Recognition of African swine fever virus I7L by a designed minibinder

An arginine projected from a strand of I7L, a protein of African swine fever virus, toward the acidic face of a helix in an 88-residue minibinder. Other arginines lay nearby, interspersed with leucines, so the site offered both positive charge and nonpolar surface. Every structure and binding outcome described here came from computational prediction, and none was measured.

The target sequence, which may represent one domain of I7L, was: MGNHPIKQDMKTCDYYHGEKKLKYMRRMLYNEPLGTYAVSSLFGCDMIVLTWNCTISGRTLHRRIHTRFGQYYHNNCYYTKIDDIIGDYPDTFYRPLYRYKP

The starting binder sequence was: NSLSSGSSVLVKAEDEKGNKLTINISLLKGEKISKPEFRRIVEAPEELREKLKEYAGQENIFDSEEEAIENISDVLKKLNLSFKIKKN

The two are predicted to dock like this:
């Protein structure tokens, strides 16, 4: 079995929504509270995207989460869990949008 | 000519005390993802830097130049900053 830290993390991440277009992620966050966030892979590539409602404007933002060597790479550090990156910004990311459907 | 070039947007903002902020947003035309850059003037108040941190230091991506401009304009308006937008 190969080493796939990001792939394993995404399997257990309840707010990872799979492969989605940016517009789809904006629609999913429409009318959600400020600081609601979700993660996806950009449709058609391996880019990991964090989407959230801006705490100032309420506008939806998307940002790329860089990856290197099968890990997340952020602020010159490597992470195996997206939770740890999100947890560094508690004034930005307040609550996840879970993938769970009723 | 197969060279792809995008548009870029420079936003210069200033509060009533004269503190300045410059934001550079780049959009690569077509299917490429936009990469805004956030630049701070050293003299900007810390609370402006903190409130704009969601645009700073990371690759924010947008579907279009229009979306990028609307996003940053809305936050600047809510912060009561005067601003000018210059397209290149």
């Amino acid at each position: 079995m190969g080493n796939h830290p990001i792939k394993q993390d995404m399997k257990t991440c309840d707010y990872y929504h799979g492969e989605k277009k940016l517009k789809y992620m904006r629609r999913m966050l429409y009318n959600e509270p400020l600081g609601t966030y979700a993660v996806s892979s950009l449709f058609g590539c391996d880019m990991i995207v964090l989407t959230w409602n801006c705490t100032i404007s309420g506008r939806t933002l998307h940002r790329r989460i860089h990856t290197r060597f099968g890990q997340y790479y952020h602020n010159n550090c490597y992470y195996t869990k997206i939770d740890d990156i999100i947890g560094d910004y508690p004034d930005t990311f307040y609550r996840p949008l879970y993938r769970y459907k009723p | 000519n197969s060279l792809s070039s995008g548009s870029s947007v420079l936003v210069k903002a200033e509060d009533e005390k004269g503190n300045k902020l410059t934001i550079n947003i780049s959009l690569l035309k077509g299917e490429k993802i936009s990469k805004p850059e956030f630049r701070r003037i050293v003299e900007a108040p810390e609370e402006l830097r903190e409130k704009l941190k969601e645009y700073a230091g990371q690759e924010n991506i947008f579907d279009s130049e229009e979306e990028a401009i609307e996003n940053i304009s809305d936050v600047l308006k809510k912060l009561n900053l005067s601003f000018k937008i210059k397209k290149n």

The arginine was target R59. In the starting model it formed salt bridges with E70 and D74 of the binder's second helix, while binder N71 rested against it. The binder's fourth strand ran beside a target strand, with binder I61 hydrogen bonded backbone to backbone with target H62 and binder F62 lying against target L61. Just before this strand, binder E59 paired with target R64, and just after it, binder D63 and E67 paired with target R26. Each variant was made from, and compared with, the best design up to that point, called the parent sequence. All mutated positions belonged to the binder.

The first variant changed K to W at position 51, in the binder's first helix, and was predicted to impair binding. The lysine had made no steady contact with the target, yet with tryptophan the binder could no longer be placed with confidence. A bulky ring may have been hard to accommodate there, but no lost contact explained the result. The parent sequence was kept.

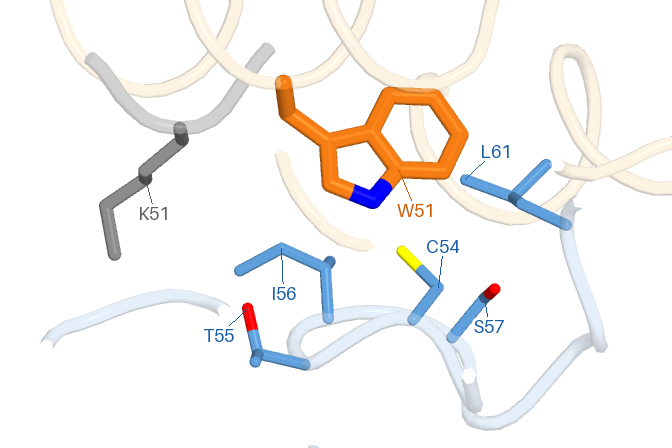
K to W at position 51, overlaid on the parent pose, with the old side chain gray, the new one orange and target C54, T55, I56, S57 and L61 blue. These views use one predicted model apiece and draw its polar contacts as dashes; some don't hold up in repeat predictions, and the text doesn't count them.

Mutation of K to I at position 53, in the loop after that helix, was also predicted to impair binding. This lysine likewise had no consistent partner on the target, and the variant gave no reliable bound arrangement. The contacts did not account for the loss, although a branched, nonpolar residue might have altered the shape of the loop. The lysine stayed.

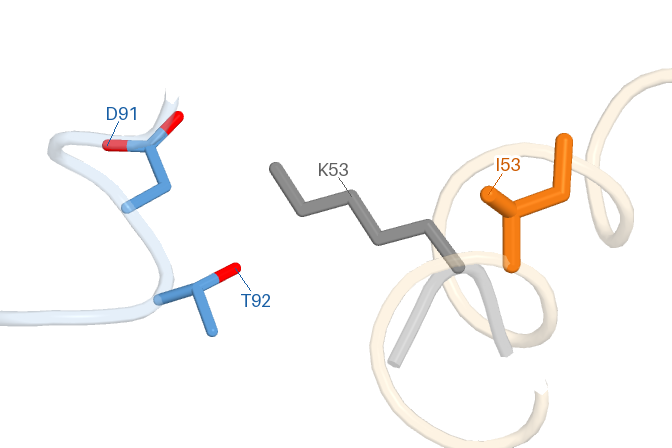
K to I at position 53, overlaid on the parent pose, near target D91 and T92.

With D to N at position 63, the prediction was for impaired binding. From the loop following the fourth strand, the aspartate had leaned against target L22 and formed a salt bridge with target R26. Asparagine has nearly the same shape but no charge, and with it the position of the binder became uncertain. This suggested that the negative charge itself mattered beside the arginine, and the aspartate was retained.

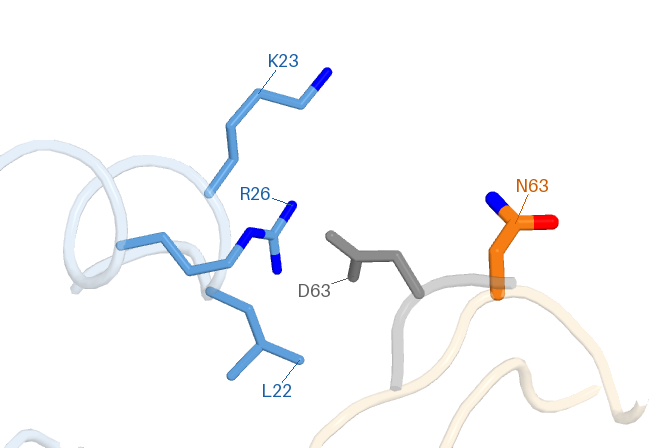
D to N at position 63, superimposed on the parent pose, with target L22, K23 and R26.

The opposite exchange in the second helix, N to D at position 71, was predicted to improve binding. Where the asparagine had only rested against target R59, the aspartate formed a salt bridge with it. Elsewhere, binder I61 gained contact with target R64, and binder K78 traded its contact with target S57 for a hydrogen bond to the backbone of target I56. The likely benefit was a complementary charge, added without extra bulk at a position already within reach of the arginine. This variant became the parent sequence.

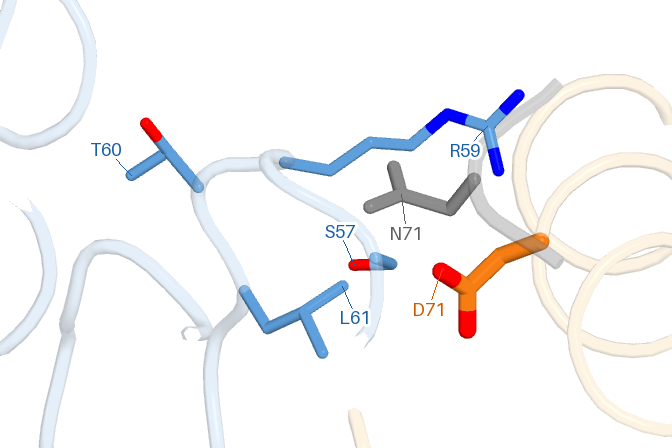
N to D at position 71, with target S57, R59, T60 and L61.

Farther along the same helix, K to Y at position 78 was predicted to impair binding severely. The lysine had donated the hydrogen bond to the backbone of target I56, and no dependable complex emerged with tyrosine. A rigid aromatic ring probably could not reproduce the reach of a flexible chain tipped with an amino group. The mutation was dropped.

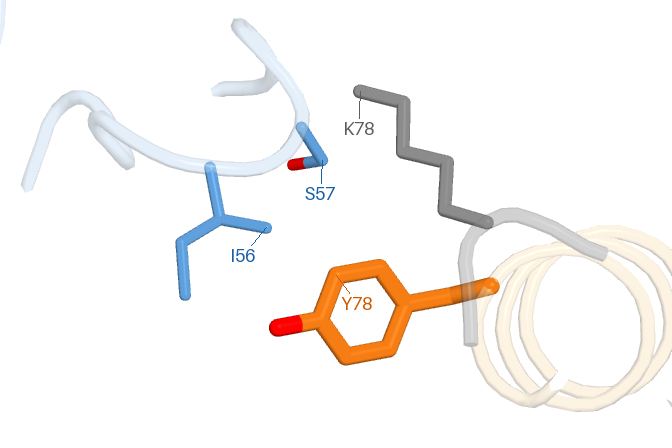
K to Y at position 78, beside target I56 and S57.

The next variant combined E to R at position 54, E to D at position 59, D to Y at position 71 and D to L at position 74, and it was predicted to impair binding greatly. In the parent sequence, binder E54 had contacted target I56, R63 and T92, binder E59 had formed a salt bridge with target R64, and both helix aspartates had paired with target R59. The variant had no well-defined placement. Stripping negative charge from a face that met arginines was a plausible cause, but no single mutation could be blamed, and none was kept.

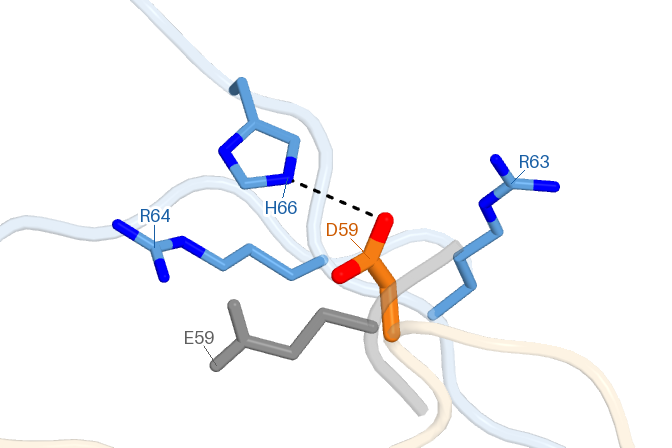
E to D at position 59, with target R63, R64 and H66.

Changing F to M at position 62, in the fourth strand, was predicted to impair binding by a wide margin. The phenylalanine had lain against target L61, and the methionine variant could not be docked convincingly. Since both side chains are nonpolar, the position seemed to need something more, perhaps a flat, rigid ring to cover the leucine or to support the binder's own strand. Phenylalanine remained.

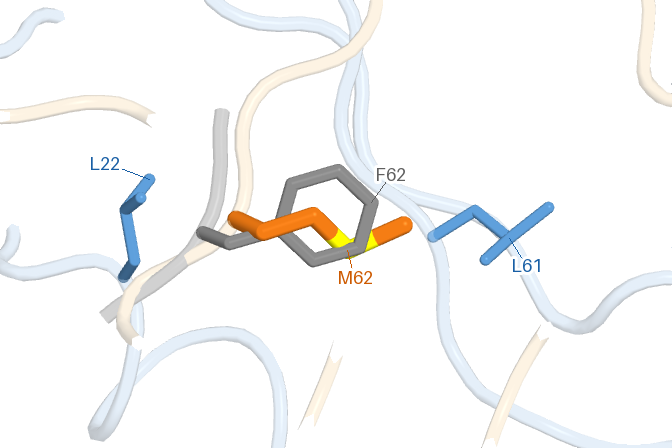
F to M at position 62, with target L22 and L61.

Together, K to I at position 32, E to K at position 54, Q to S at position 58 and D to E at position 74 were predicted to impair binding strongly. Binder K32 had touched target C45, binder E54 and Q58 had hydrogen bonded to target T92 and R63 respectively, and binder D74 had paired with target R59. The new model was too uncertain to assign contacts. Charge reversal at position 54 or lost reach at position 58 could have contributed, though the effects were not separable. The parent sequence stood.

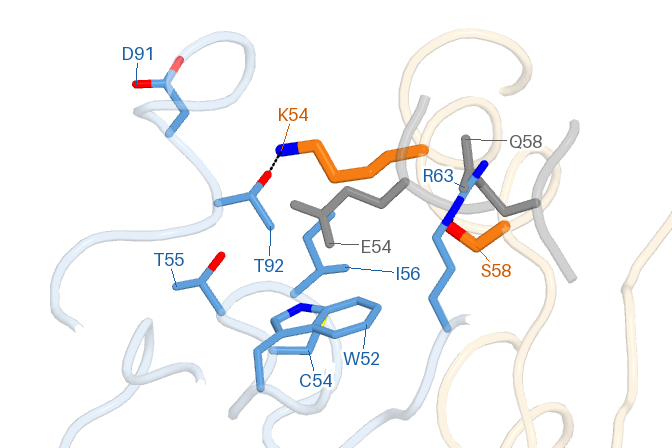
E to K at position 54 and Q to S at position 58, among target residues including W52, I56, R63 and T92.

On its own, E to D at position 54 was predicted to impair binding. The aspartate still touched target I56 and hydrogen bonded to target T92, but the close packing with T92 and the backbone hydrogen bond to target R63 were gone. Binder K78 also shifted its hydrogen bond from the backbone of target I56 to that of S57. With charge conserved, the result pointed to the extra length of glutamate, which was kept.

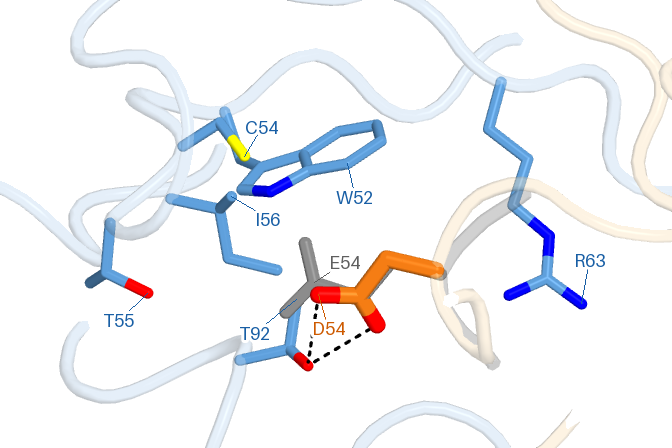
E to D at position 54, with target W52, C54, T55, I56, R63 and T92.

In another loop, E to I at position 37 was predicted to improve binding greatly. The glutamate had only grazed target L22, whereas the isoleucine settled against target L42. Binder E54 gained a hydrogen bond to the backbone of target I56, and binder I61 exchanged contact with target R64 for target V49. This leucine patch was probably a poor setting for a carboxylate, which is costly to withdraw from water without a polar partner. The variant was adopted as the parent sequence.

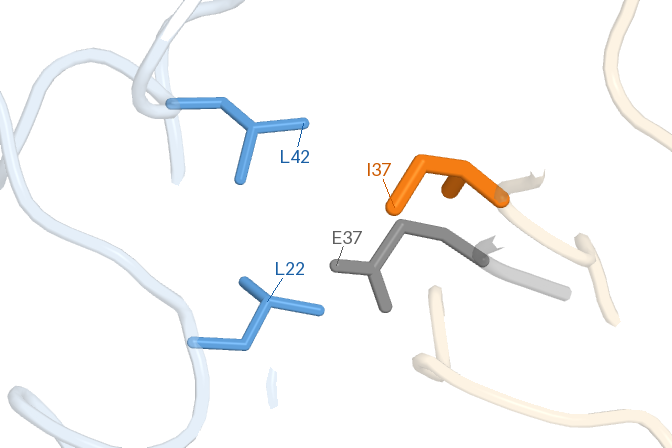
E to I at position 37, beside target L22 and L42.

A variant carrying K to E at position 35, I to H at position 37, R to K at position 39 and E to D at position 70 was predicted to improve binding. The histidine lay against both target L22 and L42, where isoleucine had engaged only L42. Before and after, position 35 merely brushed target K21, position 70 scarcely reached target R59, and position 39, in the third strand, had no steady partner. Binder I33 gained contact with target C45, and binder I61 returned from target V49 to R64. Broader coverage of the leucines by the histidine ring was a reasonable explanation, but it was not tested in isolation. All four mutations entered the parent sequence.

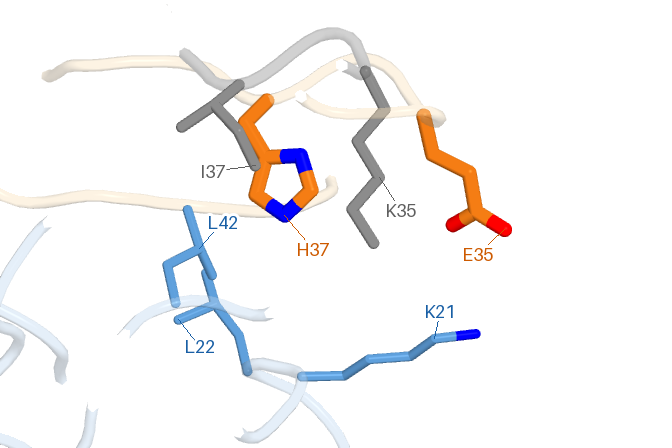
I to H at position 37 and K to E at position 35, with target K21, L22 and L42.

The loop mutations E to A at position 31, K to L at position 32, E to V at position 54 and Q to M at position 58 were jointly predicted to impair binding severely. Binder E31 had touched target M47 and formed a salt bridge with target R64, binder K32 had skimmed target G44 and C45, and binder Q58 had lain along target R63. Binder E54 by now hydrogen bonded to target W52 and T55 and to the backbone of T55 and I56. No trustworthy complex was obtained, possibly because nonpolar side chains could not replace these polar interactions. The whole set was discarded.

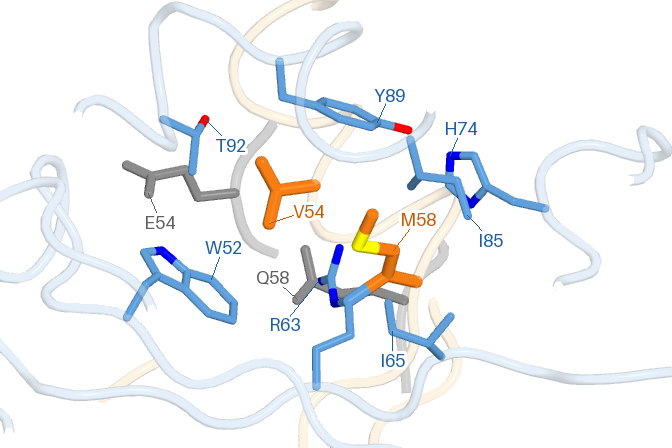
E to V at position 54 and Q to M at position 58, with target residues including W52, R63, Y89 and T92.

For K to V at position 53, E to L at position 54, E to D at position 59 and K to R at position 78, the combined prediction was greatly impaired binding. The valine lost the salt bridge that binder K53 had come to make with target D91 and only glanced off target Y89. The leucine nestled among target W52, R63, Y89, T92 and F93, but without the glutamate's hydrogen bonds. The aspartate formed its salt bridge with target R63 in place of R64, while the arginine preserved the bond to the backbone of target I56. Contacts of binder I33 with target C45 and binder I61 with target M47 also lapsed. New nonpolar contact apparently did not repay the combined losses, and the parent sequence was unchanged.

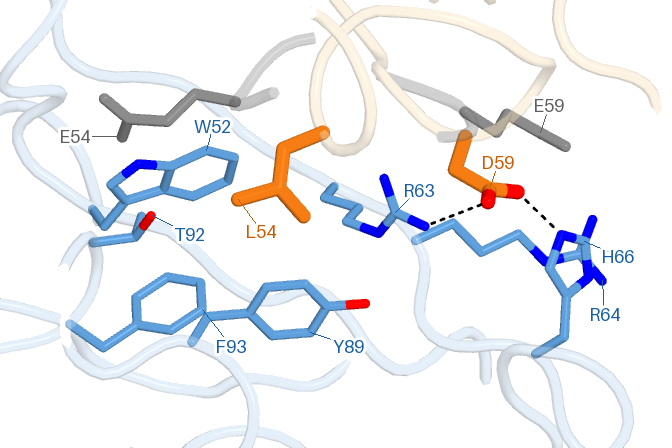
E to L at position 54 and E to D at position 59, with target W52, R63, R64, H66, Y89, T92 and F93.

Mutation of D to Q at position 63 was predicted to impair binding sharply. The aspartate had still been touching target L22 and pairing with target R26, and the glutamine variant found no secure position on the target. As with asparagine earlier, a neutral amide seemed unable to stand in for the carboxylate, so aspartate stayed.

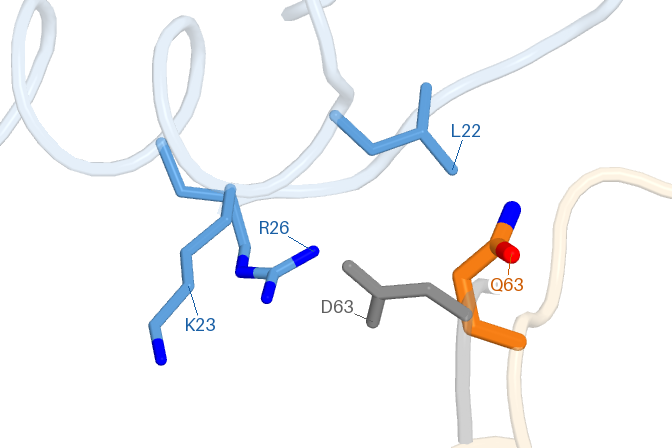
D to Q at position 63, overlaid on the parent pose, near target L22, K23 and R26.

The variant with Q to D at position 58 was predicted to impair binding greatly. Glutamine had lain along target R63, but the shorter aspartate hardly reached it. Binder K53 lost its salt bridge with target D91, binder Y55 lost contact with target C54, and binder I61 parted from target M47. An acid near an arginine was evidently not enough, and reach may have mattered more than charge here. The mutation was not carried forward.

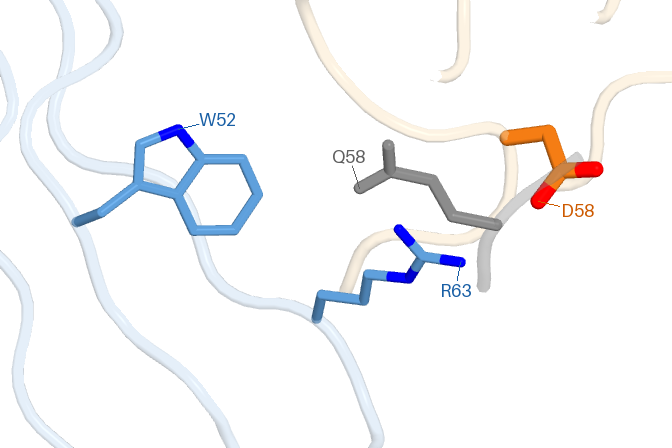
Q to D at position 58, with target W52 and R63.

At the neighbouring loop residue, E to N at position 59 was predicted to impair binding heavily. Asparagine preserved the backbone pairing with target R64 and the hydrogen bond to target H66, but gave up both the salt bridge and the packing with R64. Binder K53 also separated from target D91, and binder E54 lost its hydrogen bonds to target T55. The long acidic side chain may therefore have helped hold the whole loop in place, and it was retained.

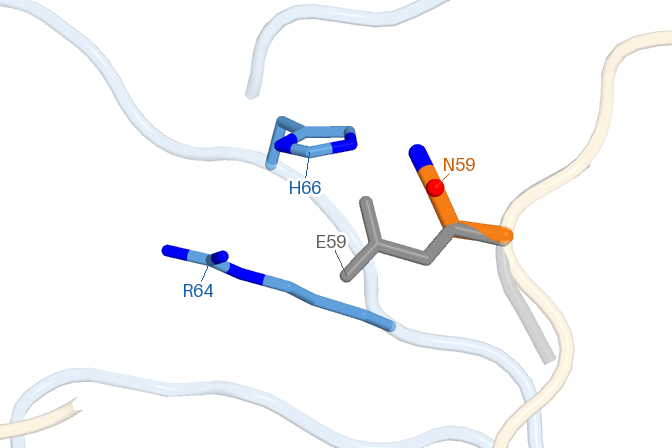
E to N at position 59, beside target R64 and H66.

A combination of L to W at position 28, Q to D at position 58, E to Y at position 59 and N to T at position 60 was predicted to impair binding severely. Binder L28 had touched target M47, binder Q58 and E59 had engaged target R63 and R64, and binder N60 had hydrogen bonded to the backbone of target H62. The variant's binding mode was unresolved. Aspartate at position 58 had already been unfavorable alone, but the share of the other mutations was unknown. None was adopted.

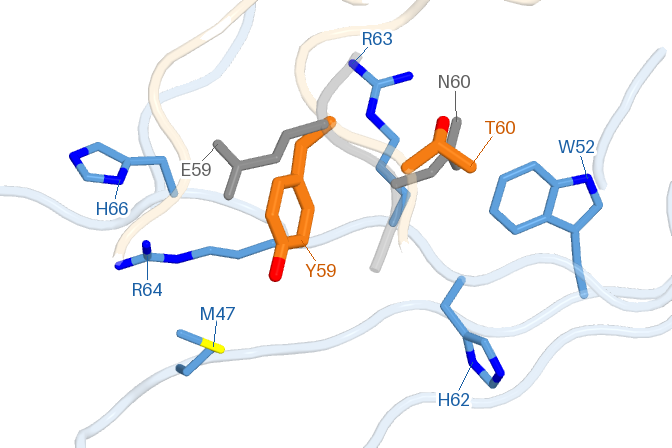
E to Y at position 59 and N to T at position 60, with target M47, W52, H62, R63, R64 and H66.

The best design overall differed from the start by K to E at position 35, E to H at position 37, R to K at position 39, E to D at position 70 and N to D at position 71. Together these mutations were predicted to improve binding greatly, and the interface was modelled with confidence.

Its sequence was: NSLSSGSSVLVKAEDEKGNKLTINISLLKGEKISEPHFKRIVEAPEELREKLKEYAGQENIFDSEEEAIDDISDVLKKLNLSFKIKKN

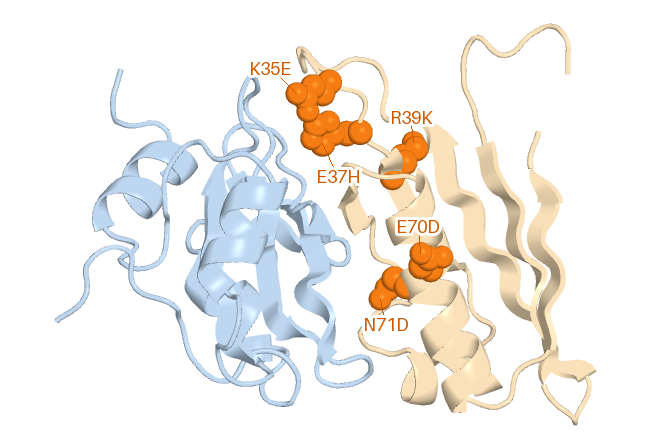
The whole final complex, with the target pale blue, the binder pale orange and side chains that differ from the start shown as orange spheres.

The predictions favored a binder that paired its backbone with the target strand at H62 and R64, with binder I61 and an aromatic F62 covering nonpolar surface. Around this core they favored acids placed to meet the target's arginines: binder D63 and E67 at target R26, binder D71 and D74 at target R59, and binder E31 and E59 at target R64. Single mutations supported this most directly at binder positions 59, 63 and 71. They also favored a full-length glutamate at position 54 for hydrogen bonding near target W52 and T55, glutamine at position 58 along target R63, lysine at position 78 for the backbone of target I56, and histidine or isoleucine at position 37 against the target's leucine patch. The changes they disfavored were neutralizing the paired acids, shortening the side chains at positions 54 and 58, giving up the ring at position 62, and introducing tryptophan at position 51, isoleucine at position 53 or tyrosine at position 78. Negative charge was favored where it could reach a partner, and disfavored where it faced the target's leucine patch without one.